The target was large ribosomal subunit protein uL18, from Bacteria candidate phyla.

Target sequence: MKKELKKIKQNKKQRQTRVRFKISGTGSRPRLSVFRSNRGLYLQLINDERNKTIVSVNAKEVKDKGTKKELSALAGKLLAQKAMEQGIKEAVFDRGGNKYHGRIKAVAEAAREAGLKI

Starting minibinder sequence: GEEEEEEEVSPEEEEEELERFIRNMENYIEQLEQQDSEEARKEAAFQKDNLRDMKEDLEEARRAQQ

The two are predicted to dock like this:
């Protein structure tokens, strides 16, 4: 019983580690991590080498009104602007467990249009 | 296209991702508070509201697994 639960947690941890290993950020090319929920959207720009968050954006920071995709695009633009203020020109896009469409795609494309190389 | 139907992650994946985002945010806020600058303190206070939202989302994700 307890051995089966421990095995399940180990498999879950290994799967998460493999995803994080494939997508890793540096100081010059940090990881743009996106979390999407029913309530909103959060963006973080992470230097995995130093385990440091460089920028954090909540889509609620966008004052404009619009669809969820439009607000997500504006949040991605805001993140890109904040990143470039700190001299960061590139990022590795981390979609997490989400597919590349909808709000996730809108973030990445808007950050690109704002000048961030992804 | 069919852009209205976004695929939802499992509650377990959502919980794990949220826990990482929250941990990263807590570290960010702590580092900002240690910088002893007015701009860093304003950002820390602002991000504490975002942290509260993330923690509420985490509680909902945990309830959805019951």
């Amino acid at each position: 019983m307890k051995k089966e639960l421990k095995k399940i947690k180990q498999n879950k941890k290994q799967r998460q580690t493999r995803v994080r290993f494939k997508i890793s950020g540096t100081g010059s090319r940090p990881r743009l991590s996106v979390f999407r929920s029913n309530r909103g959207l959060y963006l973080q720009l992470i230097n995995d080498e130093r385990n440091k968050t460089i920028v954090s954006v909540n889509a609620k920071e966008v004052k404009d009104k619009g669809t969820k995709k439009e607000l997500s695009a504006l949040a991605g633009k805001l993140l890109a602007q904040k990143a470039m203020e700190q001299g960061i020109k590139e990022a590795v896009f981390d979609r997490g467990g989400n597919k590349y469409h909808g709000r996730i795609k809108a973030v990445a494309e808007a950050a690109r249009e704002a000048g961030l190389k992804i | 296209g069919e852009e209205e139907e976004e695929e939802e992650v499992s509650p377990e994946e959502e919980e794990e991702e949220l826990e990482r985002f929250i941990r990263n945010m807590e570290n960010y806020i702590e580092q900002l508070e240690q910088q002893d600058s007015e701009e860093a303190r304003k950002e820390a206070a602002f991000q504490k509201d975002n942290l509260r939202d993330m923690k509420e989302d985490l509680e909902e994700a945990r309830r959805a697994q019951q």

All structures and outcomes here were computed rather than measured, so real binding may differ.

## Step 1: E16D and M54S

In the binder's first helix, E16 had no stable contact with the target, while M54 in the second helix rested against target Y42. Once E16D and M54S were in the sequence, predicted affinity was lower.

D16 also found no partner, and S54 only grazed target Y42 and N58. Serine was probably too short to cover the tyrosine ring, though E16D may have contributed. The starting design remained the running best.

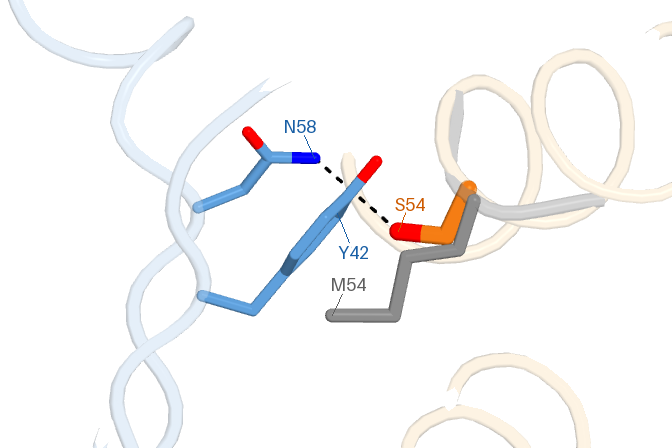
M54S near target Y42 and N58, with the old binder overlaid on the new pose (old side chain gray, new one orange, target residues blue). These views use one predicted model apiece and draw its polar contacts as dashes; the description keeps to bonds found in a majority of the models.

## Step 2: E6A and Y28Q

Binder loop residue E6 formed salt bridges with target R36 and R103, and Y28 in the first helix lay against target T53 and S56. Against the running best, E6A with Y28Q likely lost on predicted binding.

The binder shifted, and A6 made no lasting contact. Q28 still touched T53 and hydrogen-bonded to S56. Losing either the charge pairing or the broad aromatic surface could explain the decline, and neither mutation was kept.

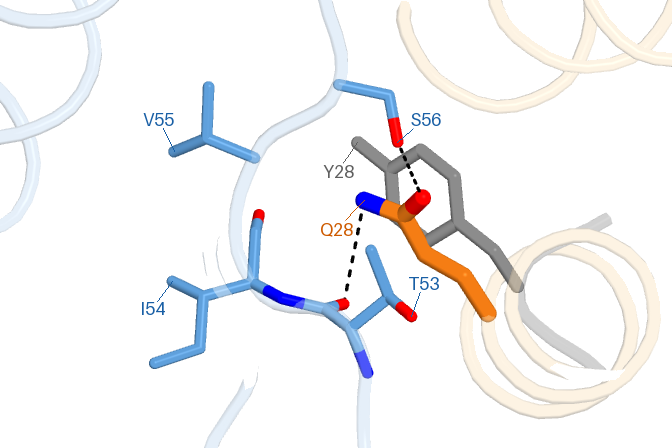
Y28Q beside target T53, I54, V55 and S56.

## Step 3: E6H and M25A

E6H replaced the same salt-bridging glutamate, and M25A shortened a first-helix residue that touched target S56. The pair was predicted to leave binding about unchanged, so the running best stayed.

H6 only brushed target R36, as A25 did target Q44. Either the salt bridges mattered little in this design, or M25A offset their loss.

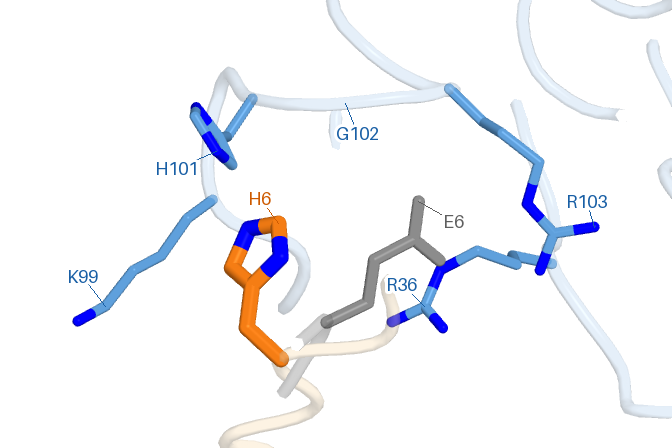
E6H with target R36, K99 and R103.

## Step 4: F46I and N50M

On the binder's second helix, F46 leaned on target E61, and N50 hydrogen-bonded to target N58. With F46I and N50M in place, modelled affinity was higher, and this became the running best.

I46 kept the E61 contact, while M50 gave up the hydrogen bond but stretched across target N58, K60 and E61. Elsewhere, binder V9 reached target F35, and binder E14 gained hydrogen bonds to target N38. Flexible methionine may suit the carbon-rich stems of lysine and glutamate, although neither mutation was tested alone.

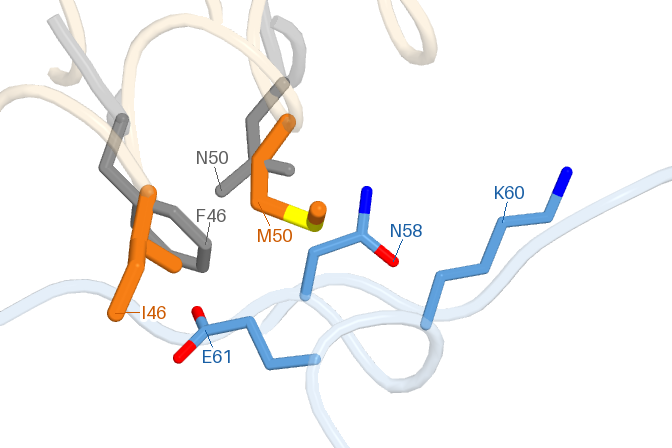
N50M and F46I facing target N58, K60 and E61.

## Step 5: E16R and Q47T

Binder E16 lay just within reach of target R15, and Q47 in the second helix hydrogen-bonded to target E61 and the S56 backbone. Against the running best, E16R with Q47T likely lost heavily on computed binding.

The variant could not be placed reliably, so its contacts were unknown. Arginine near R15 might be repelled, and threonine has less reach than glutamine, but neither explanation could be checked.

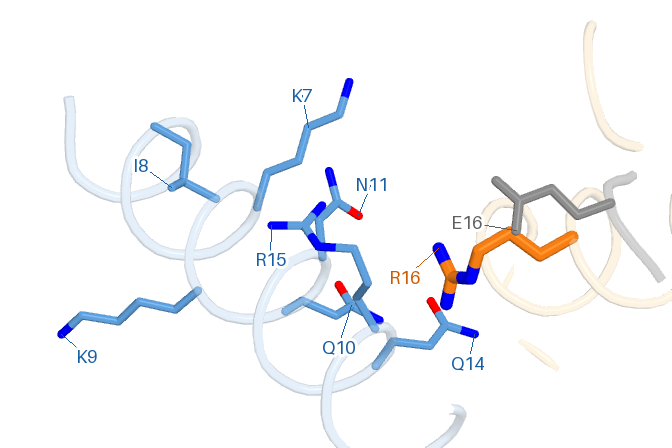
E16R near target N11, Q14 and R15.

## Step 6: F21N and E43D

F21, in the binder's first helix, nestled among target S33, V34, F35, Y42 and Q44. E43, in the second, formed a salt bridge with target K82 while lying near the like-charged E61. F21N with E43D was predicted to make a far poorer binder.

The pose moved, N21 only skimmed S33, F35 and Q44, and D43 scarcely reached K82. A small polar amide probably could not fill the space of the phenyl ring, and the lost salt bridge may have added to the cost.

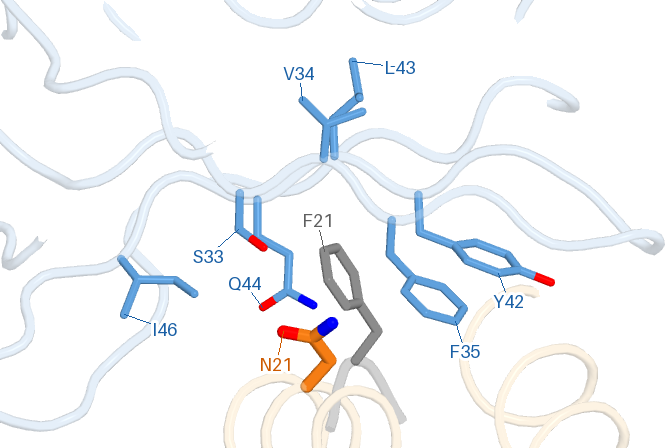
F21N among target S33, V34, F35, Y42 and Q44.

## Step 7: V9M and E17M

Binder V9 in the loop and E17 in the first helix both touched target F35, and E17 also formed a salt bridge with target R18. Once V9M and E17M were introduced, expected affinity was much lower.

Both methionines still met F35, but the salt bridge disappeared, the binder shifted, and its N24 lost a hydrogen bond to target Q44. The new side chains may have fitted around F35 only by disturbing other contacts.

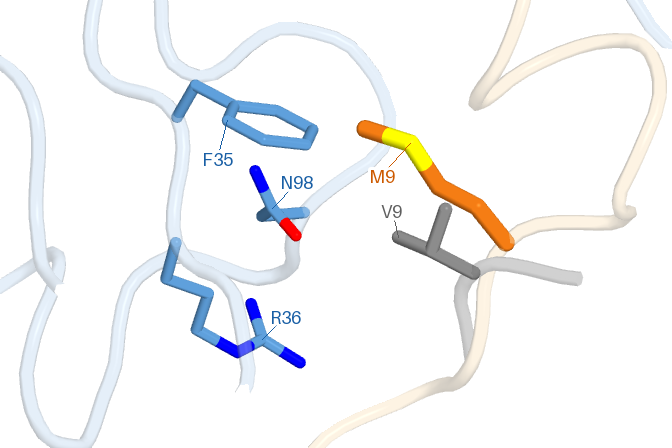
V9M beside target F35, R36 and N98.

## Step 8: E16S and I46V

E16S removed the binder's charge near target R15, and I46V trimmed the side chain resting on target E61. Compared with the running best, the pair likely lost by a wide margin on predicted binding.

No dependable pose emerged. The modest contacts of the old residues did not explain so large a drop.

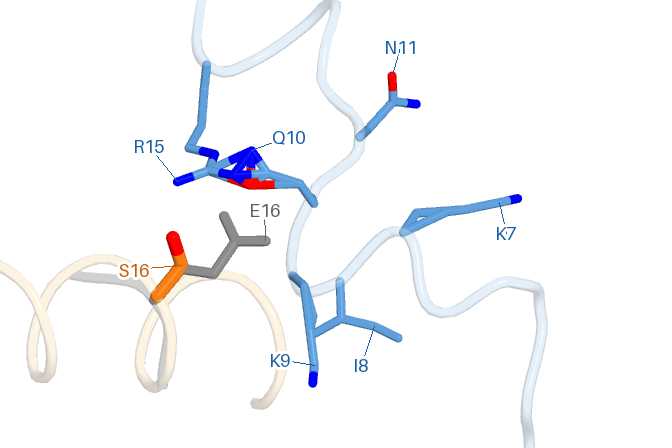
E16S near target Q10, N11 and R15, with the variant overlaid on the earlier design's pose.

## Step 9: E14A and F21D

E14, in the binder's first helix, touched target F35 and S37 and hydrogen-bonded to N38. Binder F21 occupied its site by target F35 and Y42. E14A with F21D was predicted to leave the binder much weaker.

The prediction settled on no clear binding arrangement. Burying aspartate's charge in place of an aromatic ring is usually costly, a plausible cause given step 6, although alanine also removed the hydrogen-bonding group at position 14.

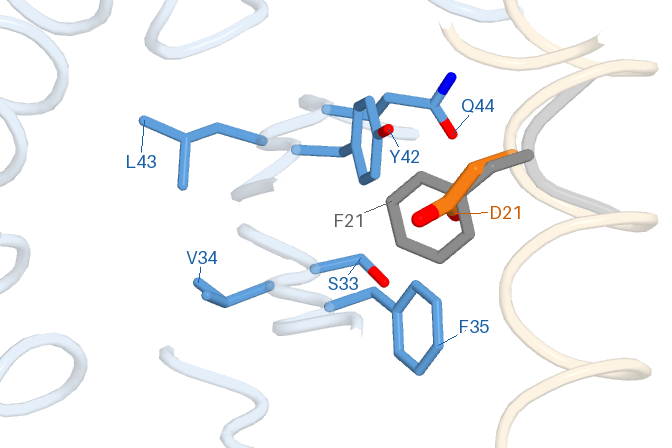
F21D among target S33, F35, Y42 and Q44, with the variant overlaid on the earlier design's pose.

## Step 10: E6H and E16D

In the running best, binder E6 contacted target R36 and formed a salt bridge with R103, while binder E16 grazed target R15. With E6H and E16D in the sequence, computed affinity was far lower.

Neither new residue held a target contact, and the shifted binder lost the hydrogen bonds from its E14 to target N38. E6H had been tolerated in step 3, which cast suspicion on E16D, but the background and the partner mutation both differed.

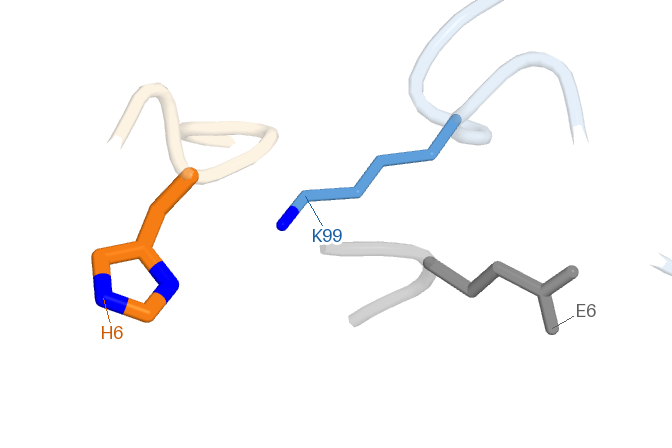
E6H near target K99, with the old binder overlaid on the new pose.

## Step 11: R20W and M54Y

R20, in the binder's first helix, had no regular target partner, whereas binder M54 sat against target Y42. Against the running best, R20W with M54Y likely fell far behind on modelled binding.

The variant's position on the target was uncertain. The bulky rings may have crowded the interface, but there were no reliable contacts to confirm this.

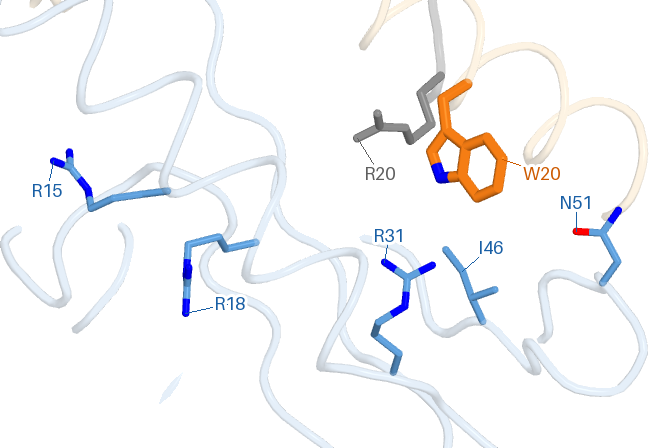
R20W with target R15, R18, R31, I46 and N51.

## Step 12: E14R and M25A

Binder E14 contacted target F35, S37 and N38, and binder M25 by now only brushed target Q44 and S56. E14R with M25A was predicted to make a far better binder, which became the running best.

R14 lay against F35 and hydrogen-bonded to the backbone of target R36, while A25 hardly touched Q44. The pose shifted, bringing binder E6 to target K99 and binder V9 and E17 to target G97. Arginine can rest on an aromatic ring while donating a hydrogen bond to a backbone carbonyl, which may have favored this arrangement. The tie in step 3, which included M25A, hinted that E14R mattered more, but the two could have acted together.

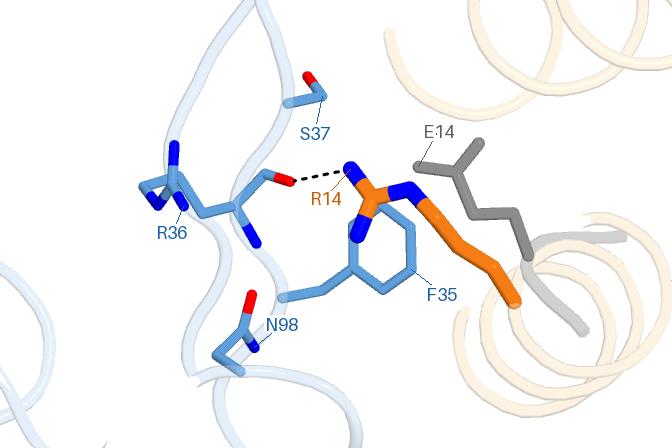
E14R beside target F35, R36, S37 and N98, with the old binder overlaid on the new pose.

## Step 13: L18M and F21Y

L18, in the binder's first helix, touched target F35, and binder F21 still sat among target S33, V34, F35, Y42 and Q44. Once L18M and F21Y were present, predicted affinity dropped sharply.

M18 kept the F35 contact. Y21 gained hydrogen bonds to S33 and the backbone of V34 and F35, but no longer packed against Y42 or Q44. The binder moved, and its R14 came off F35. Accommodating the hydroxyl may have displaced the ring, though L18M could share the blame. New hydrogen bonds need not repay lost packing.

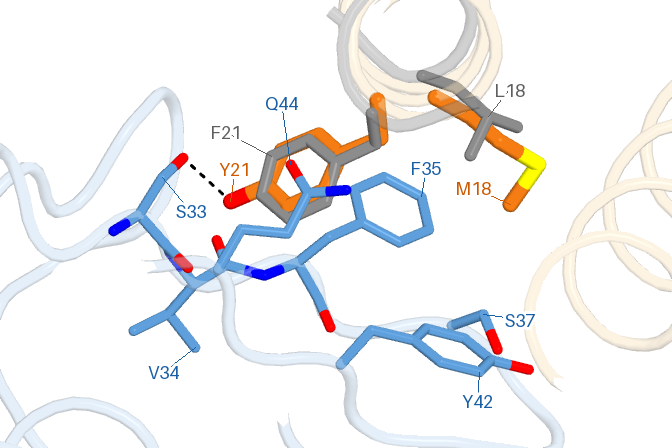
F21Y and L18M with target S33, V34, F35, Y42 and Q44.

## Step 14: E17R and Y28R

Binder E17 touched target F35 and G96 and hydrogen-bonded to the G97 backbone, while binder Y28 lay along target T53 through S56. Against the running best, E17R with Y28R likely lost on predicted binding.

R17 retained the packing but bonded to the backbone of target V34 instead. R28 hydrogen-bonded to the target I54 backbone and packed only against T53. As in step 2, a flexible polar side chain seemed to cover this strand less well than tyrosine, though the charge reversal at position 17 may also have hurt.

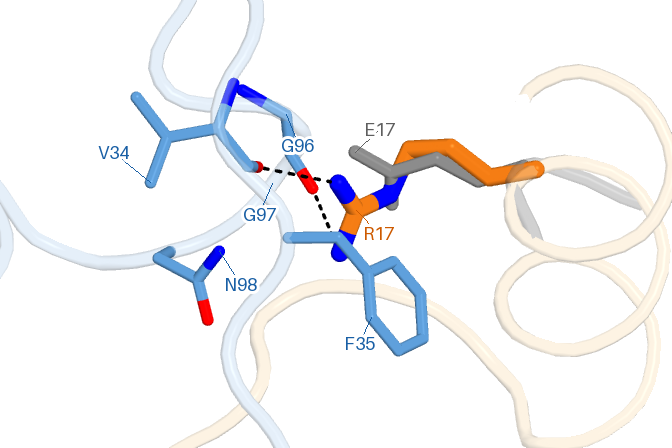
E17R near target V34, F35, G96 and G97.

## Step 15: Q47T and D53M

On the binder's second helix, Q47 hydrogen-bonded to target S56, and D53 touched target R39 and Y42 and formed a salt bridge with K60. Q47T with D53M was predicted to leave binding roughly as it was, and neither was carried forward.

T47 scarcely reached S56, while M53 lay against R39, Y42 and K60. Methionine packing may have balanced the lost polar contacts. Tolerance of Q47T here also suggested that E16R was the larger problem in step 5.

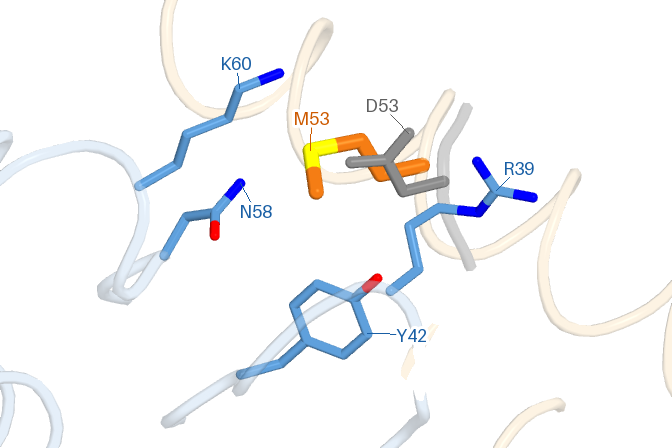
D53M facing target R39, Y42, N58 and K60.

## Step 16: Q34E and D53M

Q34E changed a first-helix residue with no lasting target contact, and D53M again replaced the binder's partner for target K60. With both in the sequence, expected affinity was lower.

E34 stayed out of contact, and M53 touched the same residues as in step 15. The contacts did not explain the different outcome.

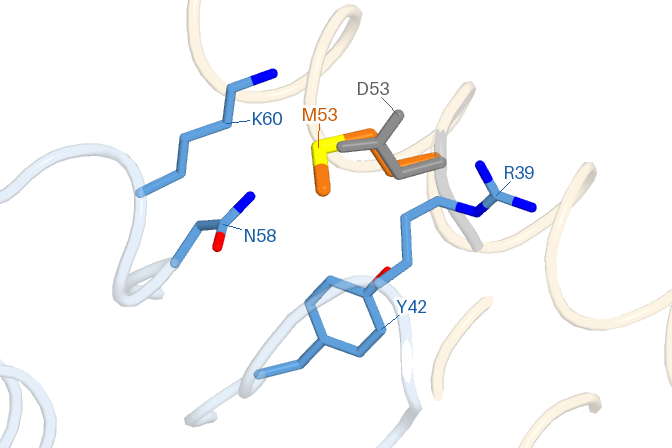
D53M alongside target R39, Y42, N58 and K60.

## What the predictions favored

The best design came from step 12. It carried E14R, M25A, F46I and N50M and was predicted to bind far better than the start.

Final sequence: GEEEEEEEVSPEEREEELERFIRNAENYIEQLEQQDSEEARKEAAIQKDMLRDMKEDLEEARRAQQ

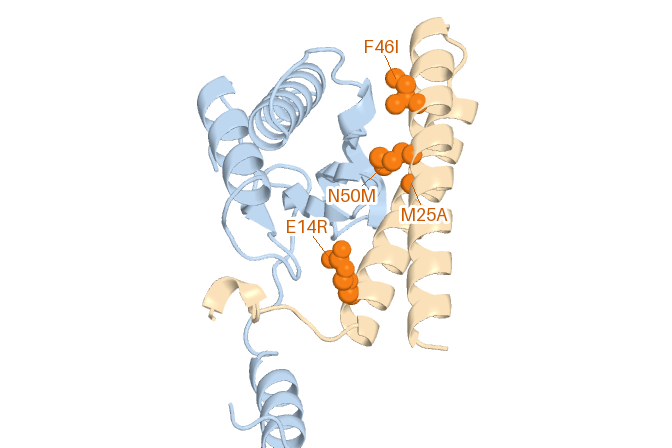
The whole final complex, with the target pale blue, the binder pale orange and the side chains changed from the start as orange spheres.

Because mutations came in pairs, individual preferences remained inferences. On the binder's first helix, the predictions favored phenylalanine at 21, set between target F35 and Y42, with R14, E17 and L18 also gathered around F35. Binder N24 supplied a hydrogen bond to target Q44, a small alanine sufficed at 25, and tyrosine at 28 covered the target strand from T53 to S56.

On the second helix, they favored the nonpolar I46, M50 and M54 over target E61, N58 and Y42. The binder's acidic E56, D57 and E60 paired with target R39, although these were never varied.

The predictions argued against smaller polar residues or even tyrosine at binder position 21, flexible polar replacements at 28, and serine or tyrosine at 54. They also favored keeping glutamate at 16: despite its marginal contact, every variant that replaced it was predicted to bind less well.